# A minibinder against a Campylobacter dehydrogenase

The target is a lactate/malate family dehydrogenase from an uncultured Campylobacter species.

Target sequence: GDIAEAGIVVITAGHARKAGQSREELFGSNAAIVAQCARDAAKYAPSSIIVVVTNPLDMMVYAALQASGFAKERVIGMAGELDGARLKFELARASGKEISSMRSAIVGPHSEEMIAFKNELGFEISDEIFERAVQNTKRAGAQIGELLGTSAYLAPAAGIVKIIKYILFDTCGTLACCVVDRSGVPLGRFVSVGKMGAIERNFAYSGEFYAQLERMRERIAELKF

Starting binder: MSLEEEIKEALKKFRKLSKSSGPSILVRNGKKSVIIVFKVDAEFSEELLDFLEILFILLLQMKESDDGDSTDDLELFLPDDDDD

In silico complex, binder last:
């Protein structure tokens, strides 16, 4: 059939780490899978936007970009929206208040080294509650699958659908997504997301953010061998 | 019911909710790829978006099953499918 004009391709393929499997073995296996998915996207849907979910996310976004040959704006990793949903839950719990809405506020690596910006939340909260919620969010990511079972997939699924909605409706609102920047480094950033993909927004990141950028640059350089 | 059968049921519901110019979905179930494709200019309903969330829950769960004998490709819903 004629699917050459598909607009959004979501890559969820890959494996969770198995007992006894090295990080390098998991990375290599998932990178090969994601790269093939991205090549298929380029072949069957050359005008699409790729949304990557596969972990390790930042590296898989890089693999998808390289394999697809797409413009960097058209390869997006779902990261900060998941971490943001977890943070929203922890903020409500720590404050004892219902939180109806929250802007995207978590960027950097999709790991325990995530970086949260209190001023991006869109509401006032004490530094003490914010810091506690962020620490709990980092810890929850390590244990969420065991504690929640099937409901562990609700936040990732919601994150994927949110990105899809922004693309489909050309919202052009700010989300936190993993993108490859102009220097070739994948990292979570604030982006404007619409039908043309993810466009980096100007933002005054922290020294911690730039330290993480340099760590990722080194990691990417090691993988080219 | 098996997770693979649940995914097939979700895809049937997705196809039923799609209109003649609705989104196309490509699910390649296997160790090598799971790809979901949408046409950007297709009409989306809130019902369809709600079912997408369920589908992604199932797909994410399937990805975590061990080897999961996932050699069968899941059904493609393509834009030029004459089920319209």
């Amino acid at each position: 059939g004629d699917i050459a004009e598909a607009g959004i391709v979501v890559i969820t393929a890959g494996h969770a780490r198995k007992a006894g499997q090295s990080r390098e073995e998991l990375f290599g296996s998932n990178a090969a899978i994601v790269a093939q998915c991205a090549r298929d996207a380029a072949k069957y849907a050359p005008s699409s936007i790729i949304v990557v979910v596969t972990n390790p996310l930042d590296m898989m976004v890089y693999a998808a970009l390289q394999a697809s040959g797409f413009a960097k704006e058209r390869v997006i990793g779902m990261a900060g929206e998941l971490d943001g949903a977890r943070l929203k839950f922890e903020l409500a719990r720590a404050s004892g208040k219902e939180i109806s809405s929250m802007r995207s506020a978590i960027v950097g690596p999709h790991s325990e080294e995530m970086i949260a910006f209190k001023n991006e939340l869109g509401f006032e909260i004490s530094d003490e509650i914010f810091e506690r919620a962020v620490q709990n969010t980092k810890r929850a990511g390590a244990q969420i699958g065991e504690l929640l079972g099937t409901s562990a997939y609700l936040a990732p699924a919601a994150g994927i659908v949110k990105i899809i909605k922004y693309i489909l409706f050309d919202t052009c609102g700010t989300l936190a997504c993993c993108v490859v920047d102009r220097s070739g480094v994948p990292l979570g950033r604030f982006v404007s997301v619409g039908k043309m993909g993810a466009i980096e927004r100007n933002f005054a990141y922290s020294g911690e953010f730039y330290a993480q950028l340099e760590r990722m640059r080194e990691r990417i350089a090691e993988l080219k061998f | 019911m098996s997770l693979e059968e649940e995914i097939k049921e979700a895809l049937k519901k997705f196809r039923k909710l799609s209109k003649s110019s609705g989104p196309s979905i490509l699910v390649r179930n296997g160790k090598k790829s799971v790809i979901i494709v949408f046409k950007v200019d297709a009409e989306f309903s809130e019902e369809l978006l709600d079912f997408l969330e369920i589908l992604f829950i199932l797909l994410l769960q399937m990805k975590e099953s061990d080897d999961g004998d996932s050699t069968d490709d899941l059904e493609l819903f393509l834009p030029d499918d004459d089920d319209d």

All structures and outcomes here are computed predictions, untested by experiment.

## 1. F38L and L60T

Where F38L and L60T are made, predicted affinity slips below that of the parent, the best design so far. In the parent, binder Phe38 makes backbone hydrogen bonds to the target's Gly7 and Ile8 and rests against Ile8 and Ile164. Binder Leu60, on the second helix, contacts target Thr12, Tyr153 and Pro156.

The mutant has no reliable placement on the target. Both changes shrink hydrophobic side chains, and threonine adds a hydroxyl, so poorer packing is plausible. Neither change is kept.

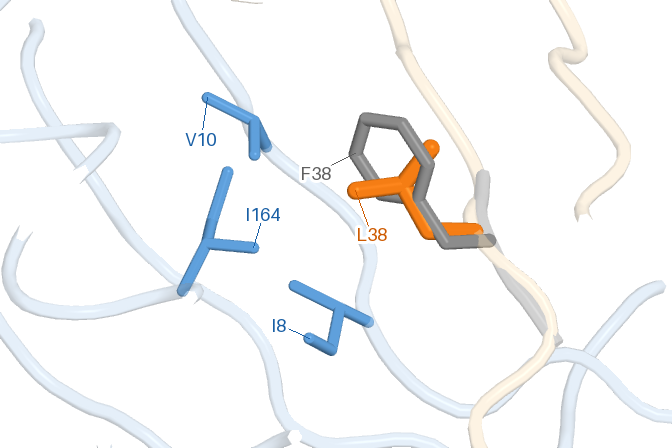
F38L near target Ile8, Val10 and Ile164, with the old side chain gray, the new one orange and target residues blue. Here and below, any dashes link polar atoms that lie close in one sampled model; a bond that most other predictions lack is treated as absent in the text.

## 2. E64K

With E64K, the binder is expected to bind less tightly. The parent's Glu64 lies against target Tyr153 and hydrogen-bonds to it, whereas the mutant cannot be positioned with confidence. Glutamate can accept a hydrogen bond from a tyrosine hydroxyl and lysine cannot; that difference, or the reversed charge, may be responsible. Glu64 stays.

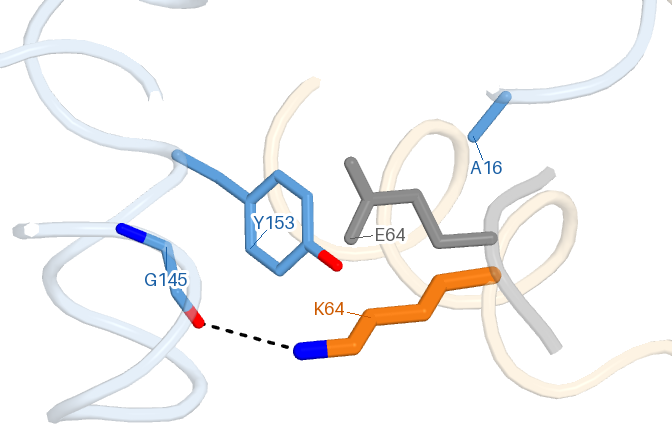
E64K with target Ala16, Gly145 and Tyr153.

## 3. E53S and K63R

Together, E53S and K63R leave the binder's predicted hold about as it was. Binder Glu53 sits against target Ala157 and Ala158, while the shorter serine only grazes Ala157 and Val161. Arg63 preserves the lysine's hydrogen bond to the backbone of target Thr12, but leans on Gly14 instead of Thr12 and Ala13.

The salt bridge from binder Glu46 to target Lys165 disappears, as does the contact of binder Ile57 with target Ala157, at no evident net cost. The parent is retained.

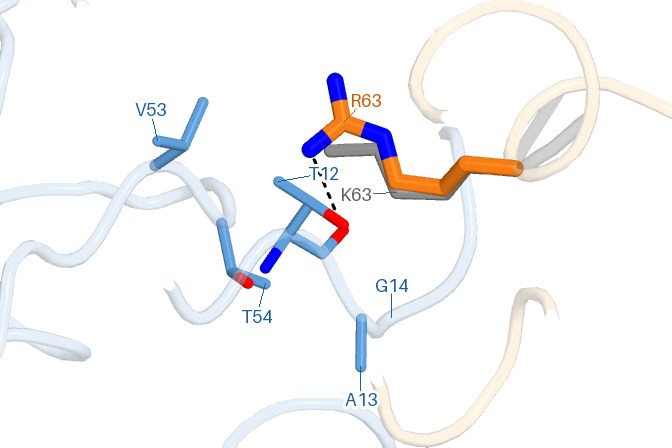
K63R beside target Thr12, Ala13 and Gly14.

## 4. K32T and D80R

In silico, the affinity of the K32T and D80R mutant is on par with the parent's. Binder Lys32 only brushes target Ala13 and Ile33. Thr32 forms a backbone hydrogen bond with target Gly14 and touches His15, yet these additions bring no overall gain. Binder position 80 has no lasting target contact with either charge. Neither change is adopted.

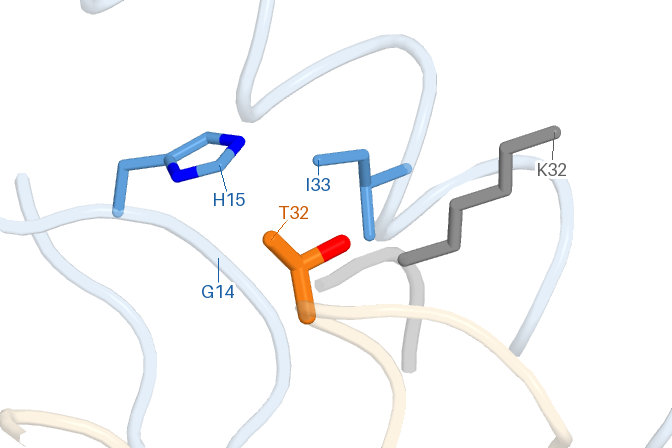
K32T near target Gly14, His15 and Ile33, with the old binder laid onto the new pose.

## 5. E53N and K63M

Where E53N and K63M are made, computed affinity is essentially preserved. Binder Asn53 contacts target Val161 in place of Ala157 and Ala158. Met63 still lies against target Thr12 but cannot donate the lysine's hydrogen bond, and the salt bridge between binder Glu46 and target Lys165 lapses again. Neither interaction seems essential in this pose, nor does a charge at 53 or 63. The parent stands.

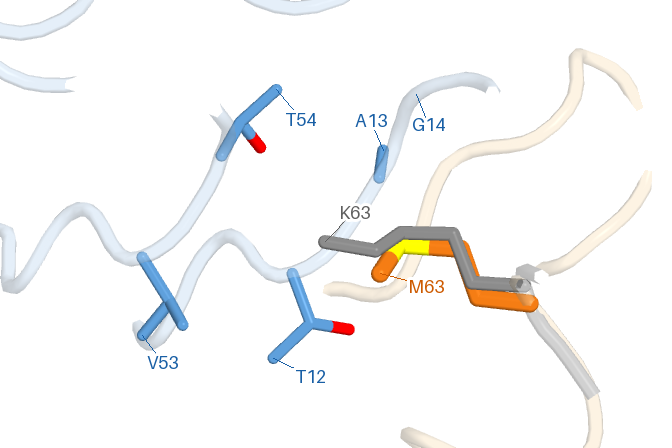
K63M beside target Thr12, Ala13 and Gly14.

## 6. F38L

With F38L alone, the binder is expected to bind about as tightly. Leu38 keeps the backbone hydrogen bond to target Ile8 and the packing on Ile8 and Ile164. The bond to Gly7 goes, and binder Lys39 gains a salt bridge with target Glu5.

Leucine apparently supplies enough hydrophobic surface here, which points to L60T, alone or in combination, as the source of the first mutant's decline. Phe38 remains.

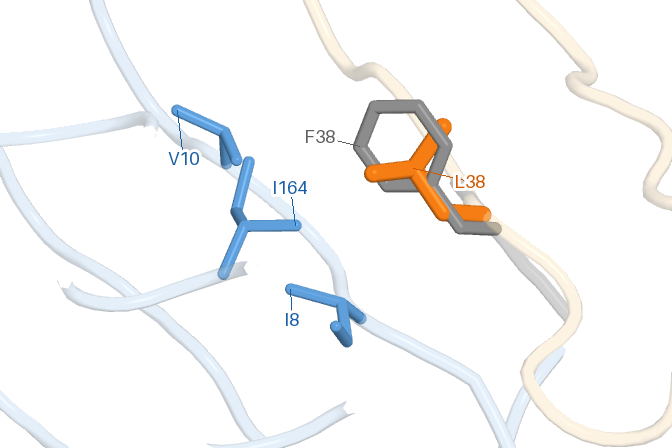
F38L with target Ile8, Val10 and Ile164.

## 7. I36Q and P79L

I36Q and P79L loosen the binder's predicted hold. The parent's Ile36 pairs through its backbone with target Val10, while its Pro79 makes no steady contact. The mutant yields no trustworthy pose.

Glutamine could form the same backbone bond, but it is polar and favors a β-strand less than isoleucine does. That makes I36Q the likelier cause, although it is not tested alone. Both changes are dropped.

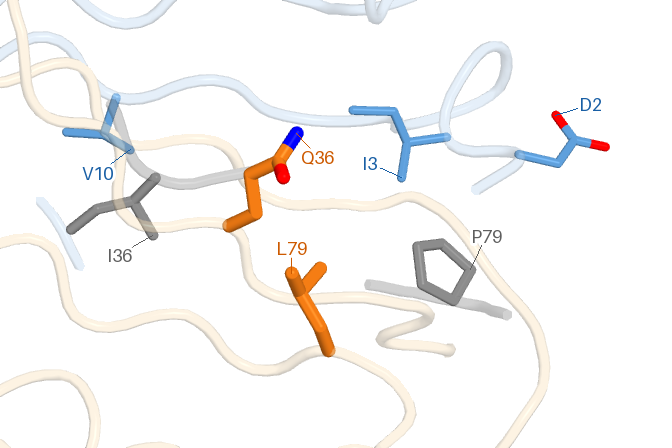
I36Q and P79L with target Asp2, Ile3 and Val10, the mutant laid onto the parent's pose.

## 8. V37T and Q61E

In silico, V37T with Q61E improves affinity over the parent. Binder Val37 packs on target Ala6, whereas threonine, similar in shape but more polar, only skims Ala6 and Gly7. Glu61 lies against target Tyr153, as the glutamine does.

The larger difference is a shift in pose, with the strand pairing sliding by two residues. Binder Ile36 now bonds to the backbone of target Ile8, Val34 takes over the pairing with target Val10, and Lys32 bonds to target Ala13. Binder Arg28 loses its salt bridge to target Asp40, and binder Ile35 leaves target Cys37. The new register may explain the gain, but neither change can be credited separately. This mutant becomes the parent.

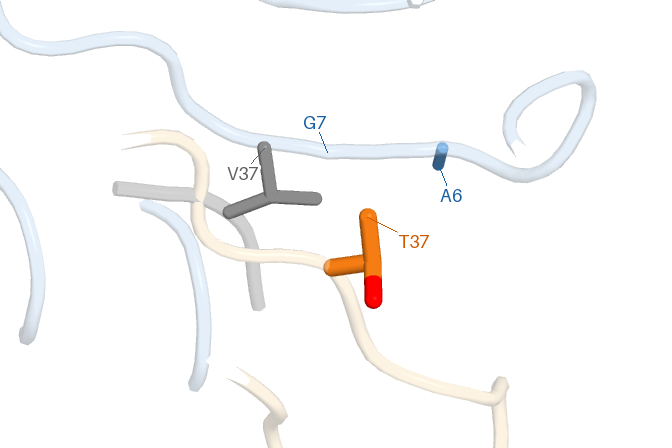
V37T near target Ala6 and Gly7, with the old binder laid onto the new pose.

## 9. E64F and G68H

Where E64F and G68H are made, modelled affinity falls. In this parent, binder Glu64 touches target Tyr153 without hydrogen-bonding to it, and Phe64 touches it too. Binder position 68 stays clear of the target, while binder Leu49 loses contact with target Val161.

These contacts do not readily explain the decline. Taken with E64K, it hints that the acidic side chain is useful beyond any hydrogen bond, though G68H may contribute. The parent is unchanged.

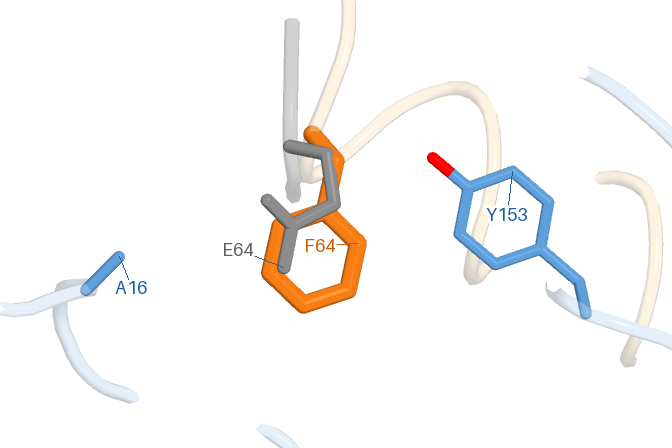
E64F with target Ala16 and Tyr153.

## 10. F56Y and E64W

With F56Y and E64W, the binder is expected to bind far less tightly. The parent's Phe56 nestles among target Val10, Ala157, Ile160 and Ile164, and its Glu64 lies on target Tyr153. No dependable pose emerges for the mutant.

Tyrosine would bring a hydroxyl into a hydrophobic pocket, where it probably lacks a partner. Tryptophan again removes the acid at 64, so the loss cannot be assigned to either change alone. Both are discarded.

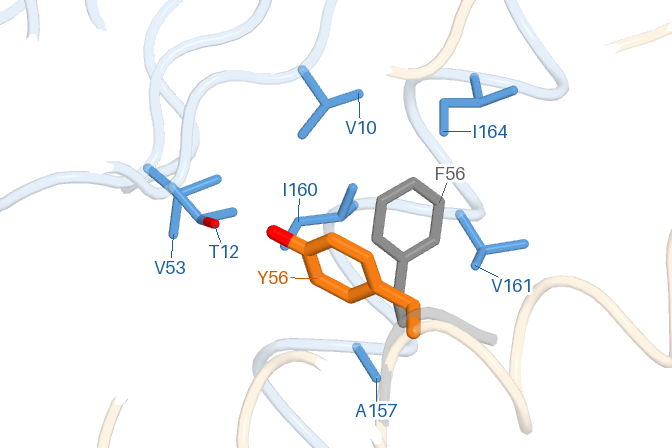
F56Y among target Val10, Ala157, Ile160, Val161 and Ile164.

## 11. F44W and K63Q

F44W and K63Q tighten the binder's predicted hold. Binder Trp44 covers target Leu168 and Phe169, as the phenylalanine does, but with a broader ring system. Gln63 gives up the lysine's hydrogen bond to target Thr12 and only lightly meets Thr12, Ala13 and Gly14. Binder Glu53 gains contact with target Val161.

Since arginine and methionine at 63 both appear in neutral mutants, better coverage by tryptophan is a reasonable, unproven explanation. Both changes are carried forward.

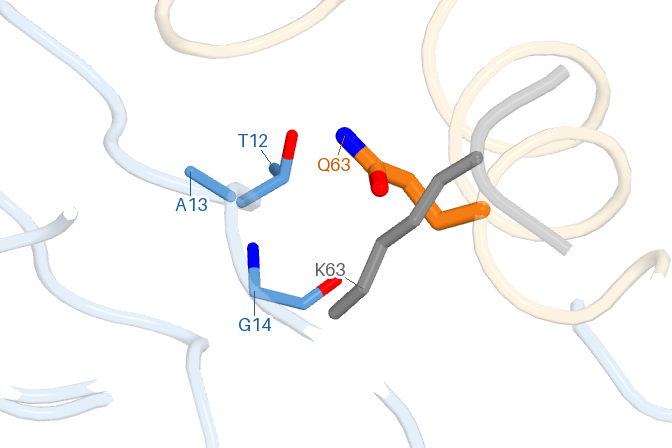
K63Q beside target Thr12, Ala13 and Gly14.

## 12. F38L and E61D

In silico, affinity declines with F38L and E61D. The parent's Phe38 now bonds to the backbone of target Ala6 and packs on Ala6, Gly7, Ile8 and Leu168. Leu38 reverts to the earlier arrangement, bonding to Ile8 and touching Ile8 and Ile164. Binder Lys32 loses its bond and packing with target Ala13, while Asp61 still reaches target Tyr153.

Leucine, tolerated in the original register, may support the new one less well, though the shorter acid at 61 could also matter. Neither change is kept.

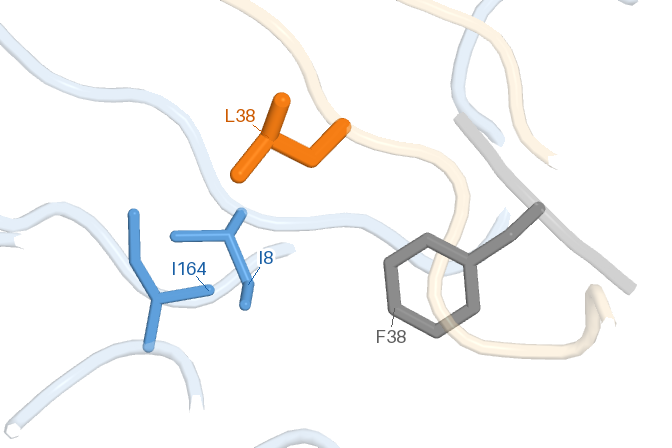
F38L near target Ile8 and Ile164, with the old binder laid onto the new pose.

## 13. L49F

Where L49F is made, predicted affinity climbs. Binder Leu49 contacts target Lys165 and Phe169, and phenylalanine extends this to Val161 and Leu168. Elsewhere, binder Lys32 and Val40 gain backbone hydrogen bonds to target Thr12 and Ala4, respectively. Binder Glu53 withdraws from target Val161, and binder Leu60 from target Ala157.

As the sole change, L49F earns the credit, probably because its ring spans more of the target helix's nonpolar face. It joins the parent.

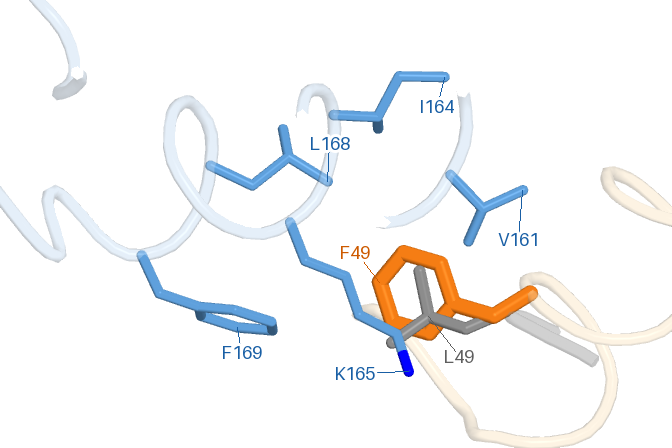
L49F with target Val161, Ile164, Lys165, Leu168 and Phe169.

## 14. V40D and I57A

With V40D and I57A, the binder is expected to bind more tightly. Binder Val40 packs on target Ala4 and bonds to its backbone, whereas aspartate merely brushes Asp2 and Ala4. Binder Ala57 retains the isoleucine's contact with target Tyr153 but not those with Leu154 and Ala157.

Both positions thus touch less, and binder Lys32 loses its bond to target Thr12. However, binder Phe56 now reaches target Val161, and Glu64 again hydrogen-bonds to target Tyr153. Less bulk at 57 may let the helix settle better, although V40D could play a part. Both changes are kept.

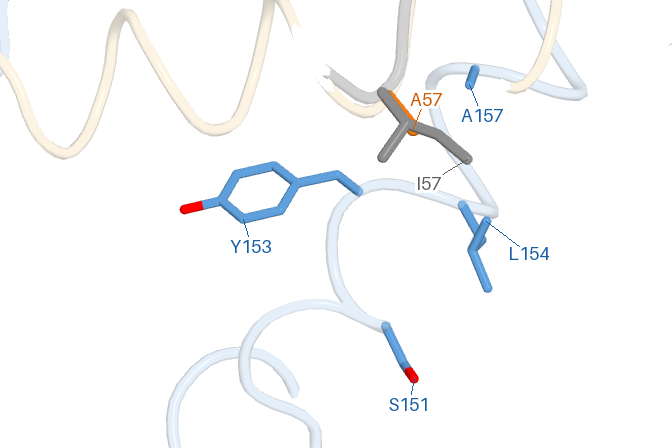
I57A with target Ser151, Tyr153, Leu154 and Ala157.

## 15. L52D

L52D leaves the binder's predicted hold much looser. The parent's Leu52 makes only glancing contact with target Val161 and Ile164, yet the mutant has no credible pose. Aspartate probably places a charge in nonpolar surroundings, and as a poor helix former it may also unsettle the binder itself. Light contact does not make a position free to vary. Leu52 stays.

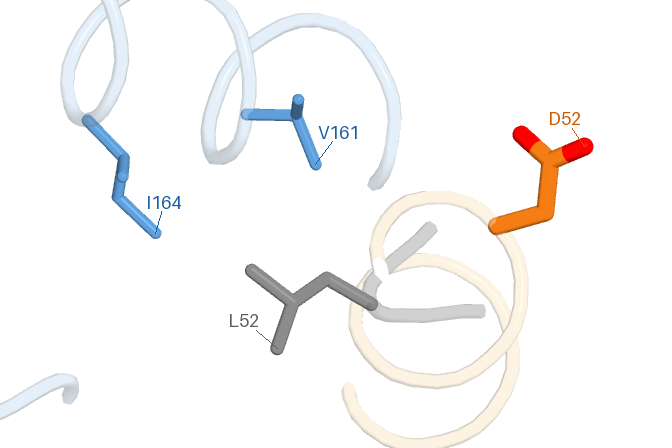
L52D near target Val161 and Ile164, with the mutant laid onto the parent's pose.

## 16. K39P and E53D

In silico, affinity drops sharply with K39P and E53D. Binder Lys39 just reaches target Glu5, and proline makes no stable contact. Binder Asp53 touches target Val161 instead of Ala157 and Ala158. The pose shifts: binder Trp44 gains target Phe169, but binder Arg28, Asn29 and Ser33 lose their respective contacts with target Tyr44, Asp40 and Ile11.

Short side chains at 53 are tolerated in earlier mutants, so suspicion falls on proline, which could distort the backbone just after the pairing strand. The changes are not separated, and both are rejected.

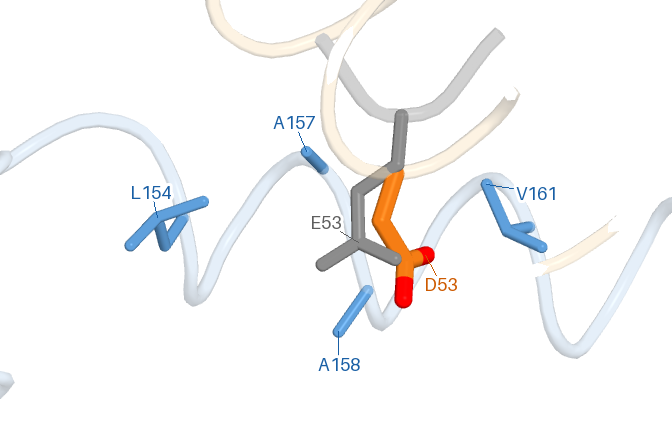
E53D with target Leu154, Ala157, Ala158 and Val161.

## What the target asks of a binder

The best design is mutant 14, carrying V37T, V40D, F44W, L49F, I57A, Q61E and K63Q. It has a confidently modelled interface and is predicted to bind far better than the starting binder.

Final binder: MSLEEEIKEALKKFRKLSKSSGPSILVRNGKKSVIITFKDDAEWSEELFDFLEILFALLLEMQESDDGDSTDDLELFLPDDDDD

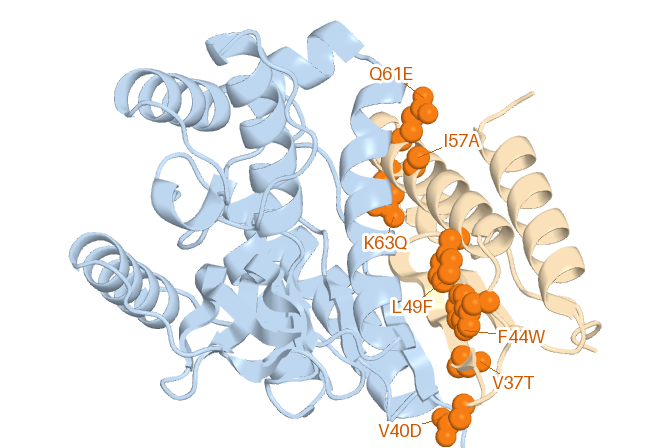
The final complex, with the target pale blue, the binder pale orange and side chains that differ from the start as orange spheres.

The predictions favor a binder strand that pairs with the target's strand: binder Val34 with target Val10, Ile36 with Ile8, and Phe38 with Ala6, extended by Lys32 bonding to target Thr12 and Ala13. Strand-forming, hydrophobic residues appear to suit 34, 36 and 38, with phenylalanine probably preferable at 38 in this register.

They also favor aromatic coverage of the target's helical face. Binder Trp44 meets target Leu168, Phe49 spans Val161 to Phe169, and Phe56 fills the pocket around target Val10, Ile160 and Ile164. Phe49 is the only gain traced to a single change. Leucines at binder positions 52 and 60 are best retained. Around target Tyr153, the best design has a small residue at 57 and glutamates at 61 and 64.

At the margins, binder Arg28 and Asn29 engage target Asp40, and binder Glu46 pairs with target Lys165, though that bridge seems dispensable. Binder position 63 accepts varied side chains.

The predictions argue most directly against aspartate at binder position 52 and lysine at 64. On evidence from paired changes, they also discourage aromatics at 64, polar groups at 36, 56 and 60, and proline at 39.